# Designing a minibinder for a Legionella CHASE3 domain

A phenylalanine lies at the heart of this helical site, with nonpolar neighbors and a pair of arginines to one side. The target is a CHASE3 domain-containing protein from Legionella pneumophila, possibly just one domain of it.

Target sequence: MEALKYLVRDNKNQLSHLNTLSNLLQQRIDYFKQIITTYQKQEKEVAENMMASDTGLYLATQVRILTITIQNGEFILLN

Starting binder: MSRYEQLELLFTRAFREYKRENGDGPSADEIARHLNATILEAERRFPDIPDQDIDKIGLWAGIKVLFAN

Computed backbone of the complex, before any changes:
């Protein structure tokens, strides 16, 4: 992540997108960590309900949209 | 092999390799970060599979490889 931020450091729009993506990725990591920890506590039904929640869908969707947006902006920048 | 089976294999191989290299030492945070990185690779390779399916398949593959017998 930090290497990519350095490569596009002169593009405010791309840097803003990368900062947002970094935050969403950390939120997804925290979400996965909560599920894994819940599984380790042998609360399997709770963990399964967490996996079925809209939180996972929201985070995954936002990460994919931003990744596509950044890739498209990087292509334009390099062209 | 179906695209979903290829996706499951990607995650299973990634987590088997991770376990081989790290044993039982990784924290929940380290496992979650590895899962997150593997999901980003999976999204690039399978752009047509719904995001929620990728995350669920990856998370279950990780749990199965690292915690289940």
């Amino acid at each position: 992540m930090e290497a990519l931020k350095y490569l596009v450091r002169d593009n405010k729009n791309q840097l803003s997108h990368l900062n947002t993506l970094s935050n969403l990725l950390q939120q997804r990591i925290d979400y996965f960590k909560q599920i894994i920890t819940t599984y380790q506590k042998q609360e399997k039904e709770v963990a399964e309900n967490m996996m079925a929640s809209d939180t996972g869908l929201y985070l995954a969707t936002q990460v994919r949209i931003l990744t596509i947006t950044i890739q498209n902006g990087e292509f334009i920048l390099l062209n | 092999m179906s695209r979903y089976e290829q996706l499951e294999l990607l995650f299973t191989r990634a987590f088997r390799e991770y376990k081989r290299e790290n044993g039982d030492g990784p924290s929940a945070d380290e496992i979650a970060r590895h899962l997150n990185a593997t999901i980003l690779e999976a999204e690039r390779r399978f752009p047509d599979i719904p995001d929620q399916d990728i995350d669920k398949i990856g998370l279950w593959a990780g749990i199965k490889v690292l915690f289940a017998n």

The 69-residue binder meets the target mainly through its helices 2 and 3. All structures and outcomes here are computed predictions about the interface, not measurements. Each trial alters the baseline, the best design so far, and only an improvement replaces it.

## The nonpolar face around target Phe32 and Tyr39

Problem: What does I63F, in binder helix 3, do?

Solution: This variant is expected to be a stronger binder and becomes the baseline. Ile63 touches target Tyr39, whereas the phenylalanine also reaches Ile36. Binder Asp55 trades its salt bridge to target Arg28 for contact with Phe32, binder Leu59 also meets Phe32, and binder Lys56 meets target Met51. Broader packing over this nonpolar face probably explains the gain.

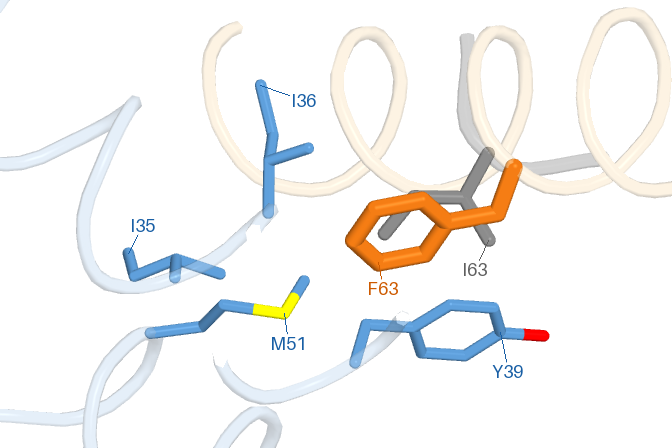
I63F near target Ile35, Ile36, Tyr39 and Met51, with the old side chain gray, the new one orange and target residues blue. The close-ups each come from a single predicted structure, whose polar contacts are dashed; the text goes by what most predictions agree on, which may be fewer bonds.

Problem: How do Q52N and F67L, both in helix 3, fare?

Solution: Predicted binding is about the same, so neither is kept. The shorter Asn52 still touches target Leu57. Leu67 retains target Tyr39 and Gln40 but loses Ile36, while binder Asp55 regains its bridge to target Arg28. The aromatic ring at 67 appears dispensable.

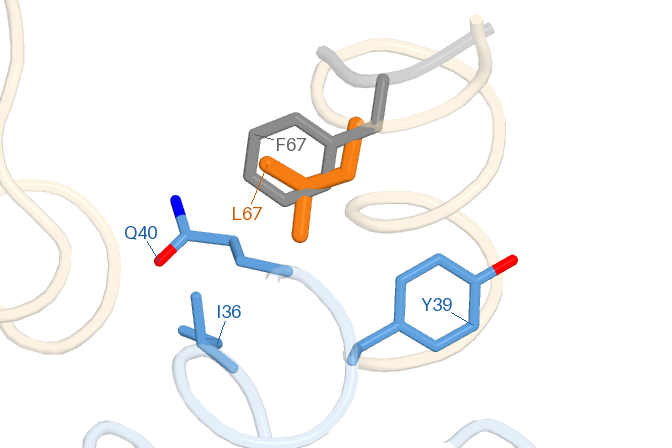
F67L beside target Ile36, Tyr39 and Gln40.

Problem: What follows from A28F and I39Q in helix 2, with D51E and F63T in helix 3?

Solution: A far weaker binder is expected, with no reliable placement on the target. In the baseline, binder Ala28 and Phe63 touch target Ile36, Ile39 meets target Phe32, and Asp51 pairs with target Arg64. Crowding at 28 or added polarity at 39 and 63 could be responsible.

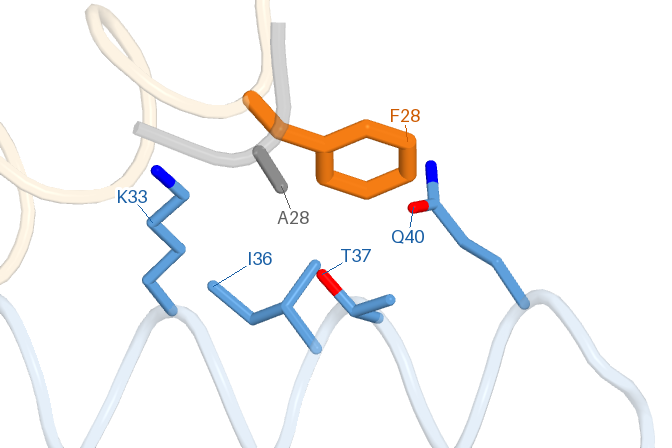
A28F laid onto the earlier design's pose, near target Lys33, Ile36, Thr37 and Gln40.

Problem: What happens with R33D in helix 2 and K56L, L59E and F63V in helix 3?

Solution: The design is expected to be a much weaker binder, and it shifts on the target. Positions 33 and 56 let go of target Ile29 and Met51, respectively, and Val63 misses Ile36. Glu59 bridges to target Arg28 but gives up leucine's contacts with Ile35 and Met51. New polar links seem a poor exchange for this packing.

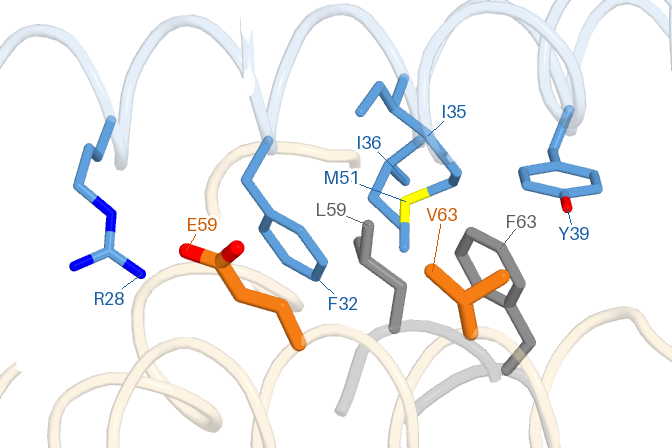
L59E and F63V among target Arg28, Phe32, Ile35, Ile36, Tyr39 and Met51.

Problem: How does the binder respond to A32L and L40F in helix 2, plus D55A and L59H in helix 3?

Solution: It is expected to be far weaker, and its position becomes uncertain. Binder Ala32 normally nestles among target Ile29, Phe32 and Lys33, where leucine may not fit. Histidine also brings polarity to the nonpolar site of binder Leu59. The substitutions at 40 and 55, by target Leu25 and Phe32, may contribute too.

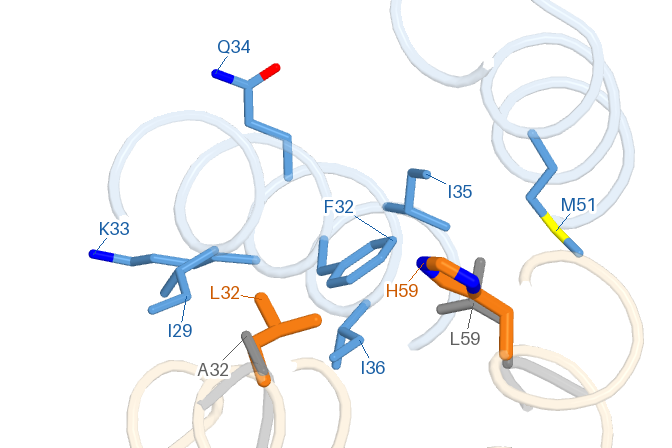
A32L and L59H laid onto the earlier design's pose, near target Ile29, Phe32, Lys33, Ile35 and Met51.

## Target Arg28, Arg64 and the flanks

Problem: What is the effect of N36E in helix 2?

Solution: Expected binding is essentially unchanged, and the baseline stays. Asparagine's hydrogen bond to target Arg28 becomes a salt bridge, and Ile29 remains in contact. Losing touch with target Phe32, and with Leu57 elsewhere, may offset the new charge pair.

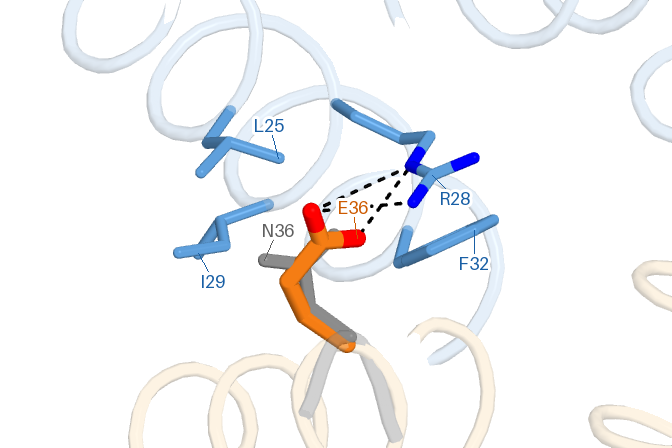
N36E near target Leu25, Arg28, Ile29 and Phe32.

Problem: Where does E43D in helix 2, with D51S, I54L and L59D in helix 3, lead?

Solution: It gives what is expected to be a far weaker binder. Position 43 switches its salt bridge from target Arg28 to Arg64, Ser51 loses its own bridge to Arg64, and position 54 still only grazes that arginine. Asp59 loses target Ile35 and sets a charge against Phe32 and Met51, which is plausibly costly.

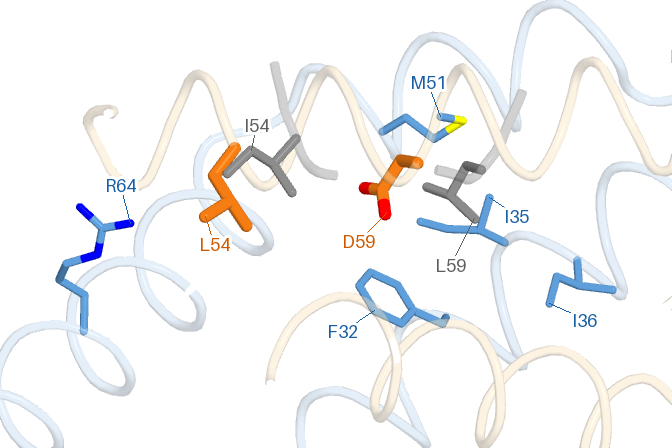
L59D and I54L with target Phe32, Ile35, Met51 and Arg64.

Problem: What comes of A28I, I31Y and L40R in helix 2, alongside F67L in helix 3?

Solution: Expect a much weaker binder, for which no dependable complex emerges. Binder Ala28 and Ile31 both rest against target Ile36 in the baseline, so larger side chains may crowd it. F67L was tolerated earlier, and the effect of replacing Leu40, beside target Leu25, cannot be separated here.

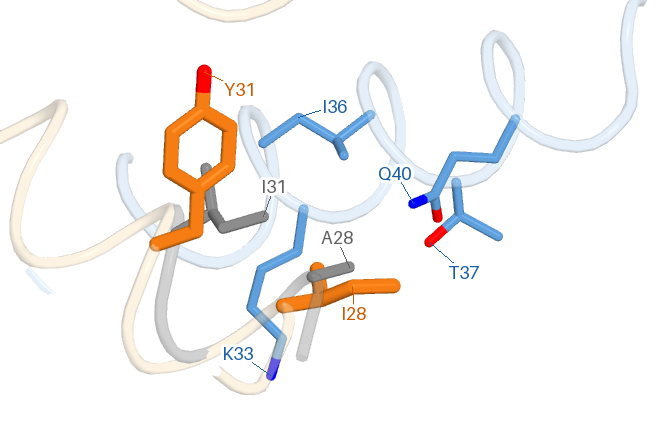
A28I and I31Y near target Lys33, Ile36, Thr37 and Gln40.

Problem: How do N36Q in helix 2, I49K in the following loop, and D51W and F63H in helix 3 compare?

Solution: The variant is expected to be neither stronger nor weaker and is set aside. Gln36 loses the hydrogen bond to target Arg28 but reaches Leu25. Positions 49 and 51 lose their polar links to target Arg64, and His63 keeps only Tyr39. The contacts do not explain why these losses cost so little.

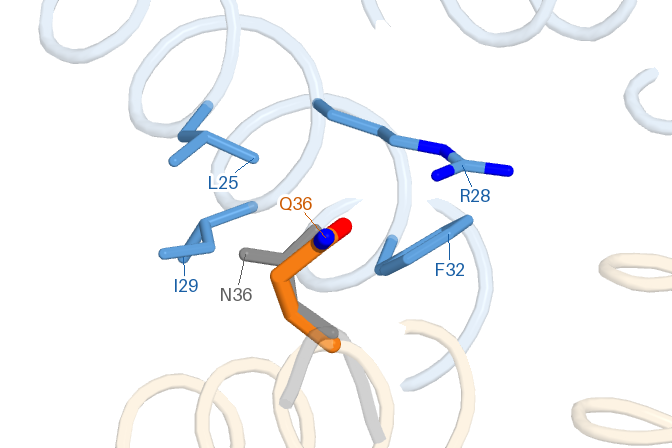
N36Q beside target Leu25, Arg28, Ile29 and Phe32.

Problem: What do I39T and L40R, neighbors in helix 2, do together?

Solution: The result is expected to be a stronger binder, and both enter the baseline. Thr39 merely brushes target Phe32, where isoleucine made firm contact. Leu40 touched target Leu25, while the longer arginine reaches Val63 and hydrogen bonds to Thr67. That reach may outweigh repulsion from nearby target Arg28, though neither substitution is tested alone.

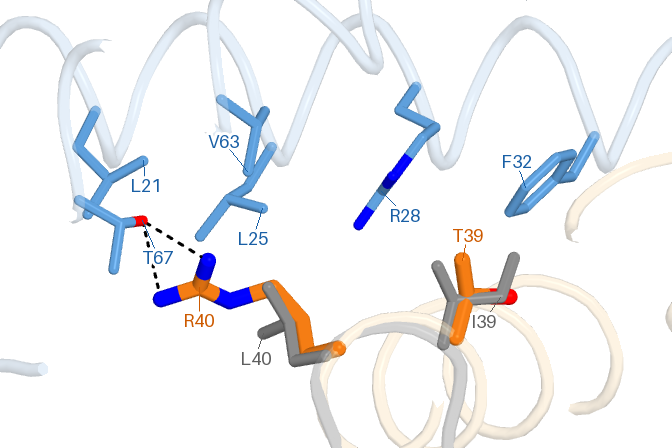
L40R and I39T with target Leu25, Arg28, Phe32, Val63 and Thr67.

## The center and rim of the interface

Problem: What results from A32E, L35I and R40D in helix 2, with W60I in helix 3?

Solution: This should be a far weaker binder, with no trustworthy docking predicted. Positions 32 and 35 both adjoin target Phe32 in the baseline, where a charge or altered branching may fit poorly. Aspartate is probably too short to reach target Thr67, and isoleucine removes the ring that lay against target Tyr39, Glu48 and Met51.

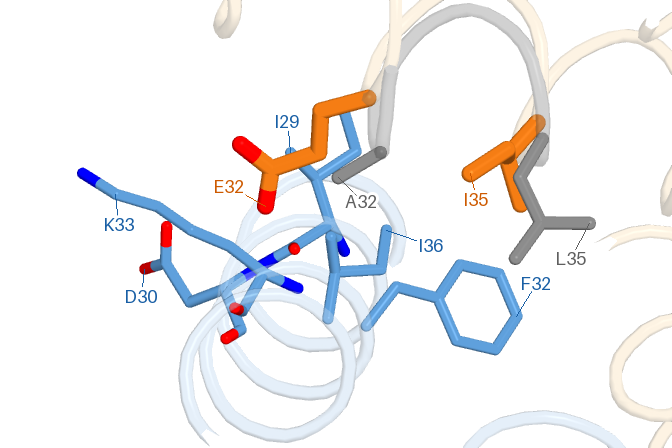
A32E and L35I laid onto the earlier design's pose, near target Ile29, Phe32, Lys33 and Ile36.

Problem: What does F63L in helix 3 change?

Solution: Predicted strength holds about level, so Phe63 stays. Leucine touches the same target residues, Ile36 and Tyr39, suggesting that nonpolar shape and reach matter more here than aromaticity.

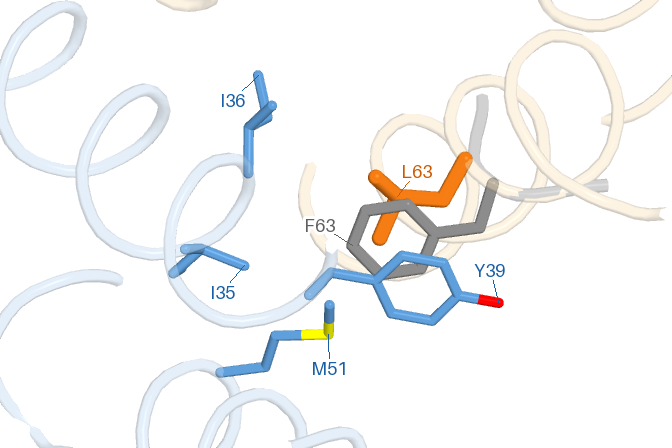
F63L among target Ile35, Ile36, Tyr39 and Met51.

Problem: How does the design fare with L7A in helix 1, T38I in helix 2, and W60R and F67L in helix 3?

Solution: A stronger binder is expected, and all four carry forward. Positions 7 and 38 make no lasting contact before or after. Arg60 gives up tryptophan's contact with target Tyr39, keeps Met51 and forms a salt bridge with Glu48. Leu67 loses target Ile36, and binder Phe63 moves from Ile36 to target Ile35 and Met51. The charge pair is a plausible contributor, but it is not isolated.

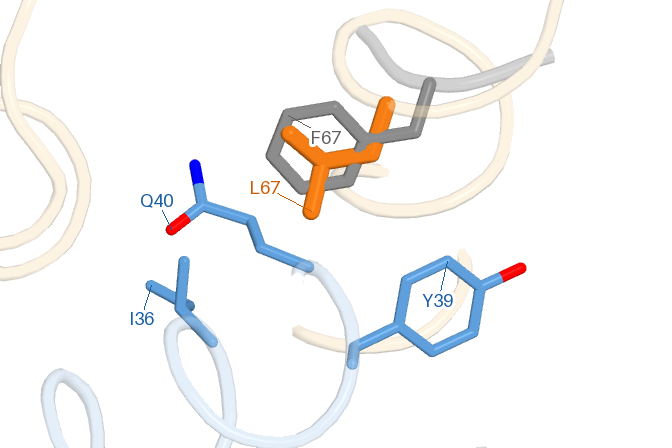
F67L next to target Ile36, Tyr39 and Gln40.

Problem: What about H34F in helix 2?

Solution: No real change in binding is expected, and it is not adopted. Neither side chain engages the target consistently, so the nonpolar ring presumably has nothing to cover.

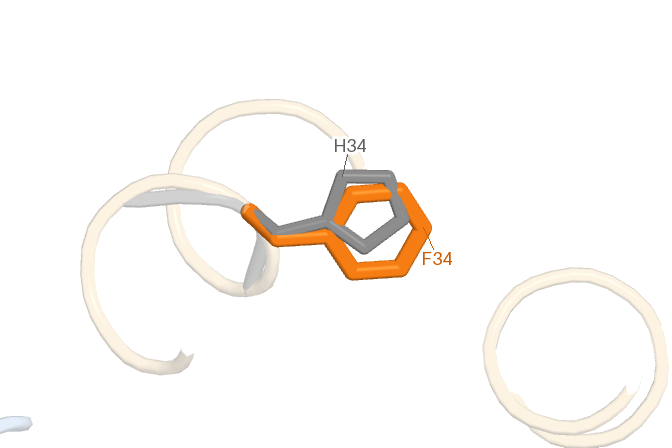
H34F, with no target residue close enough to be drawn.

Problem: What does the charge reversal R40E in helix 2 do?

Solution: The variant is expected to be a weaker binder, so Arg40 stays. Glutamate keeps target Leu25 but loses Val63 and the hydrogen bond to Thr67, and forms no salt bridge with Arg28. Arginine's length and hydrogen bonding apparently count for more than relieving the repulsion.

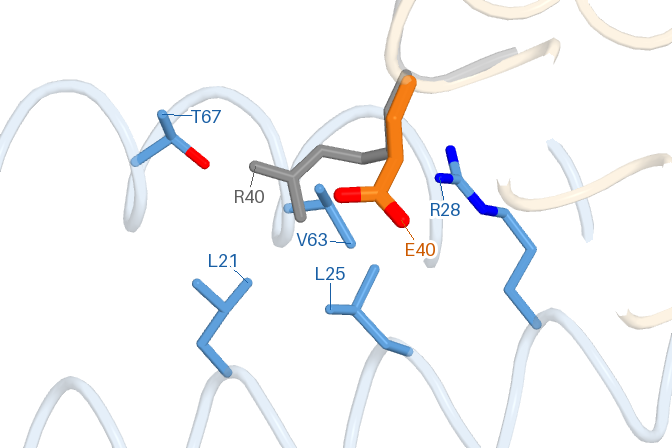
R40E near target Leu25, Arg28, Val63 and Thr67.

Problem: What follows when R33L, T39M and R40Y in helix 2 join D51Y in helix 3?

Solution: The expectation is a much weaker binder whose placement is unresolved. The substitutions remove the side chains bonding to target Gln26, Thr67 and Arg64, and add bulk near target Phe32. The combined loss may be to blame, although an earlier variant tolerated an aromatic residue at 51.

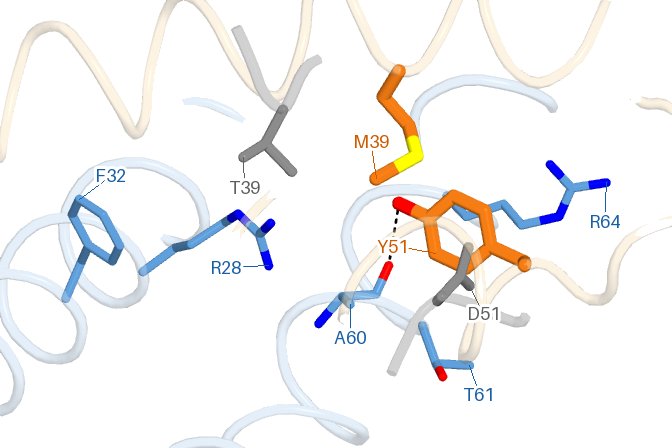
D51Y and T39M with target Arg28, Phe32, Ala60 and Arg64.

Problem: What is the outcome of D29Y in helix 2 with F63I in helix 3?

Solution: This design is expected to be a far weaker binder, and no convincing complex forms. Binder Asp29 lies against target Lys33, where tyrosine adds bulk and removes a complementary charge. F63I reverses an earlier gain, but the starting design docked with isoleucine there, so Tyr29 may share the blame.

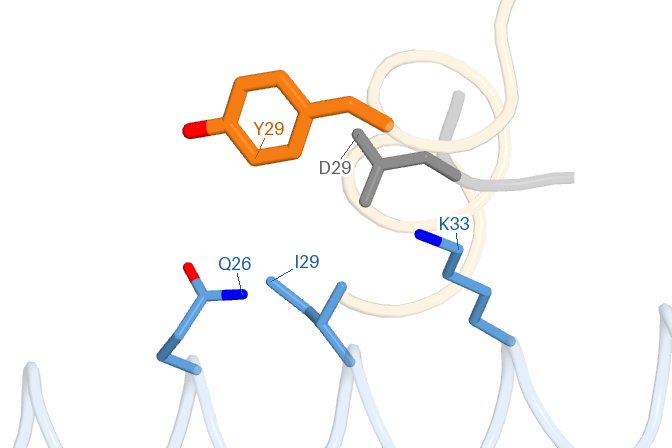
D29Y laid onto the earlier design's pose, near target Gln26, Ile29 and Lys33.

## What the target wants

The best design carries L7A, T38I, I39T, L40R, W60R, I63F and F67L. It is expected to be a far stronger binder than the start, and its interface is modelled with confidence.

Final binder: MSRYEQAELLFTRAFREYKRENGDGPSADEIARHLNAITREAERRFPDIPDQDIDKIGLRAGFKVLLAN

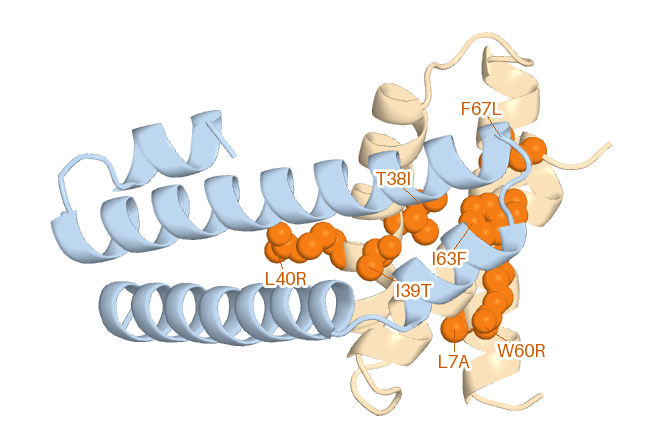
The final complex, with the target pale blue, the binder pale orange and side chains that differ from the start as orange spheres.

The predictions favor nonpolar cover for target Phe32, Ile35, Ile36, Tyr39 and Met51, supplied by binder Ile31, a small Ala32, Leu35, Leu59, and phenylalanine or leucine at 63 and 67. At the rim, they favor arginine at binder position 40, reaching target Val63 and Thr67, and probably at 60, facing target Glu48. Binder Asn36 and Glu43 engage target Arg28, and Asp51 pairs with target Arg64, though 36 and 51 tolerate change in some settings.

The predictions argue against glutamate at binder position 40. They also disfavor larger side chains at 28, 29, 31 and 32, and acidic or polar ones at 59, although that evidence comes only from combined substitutions.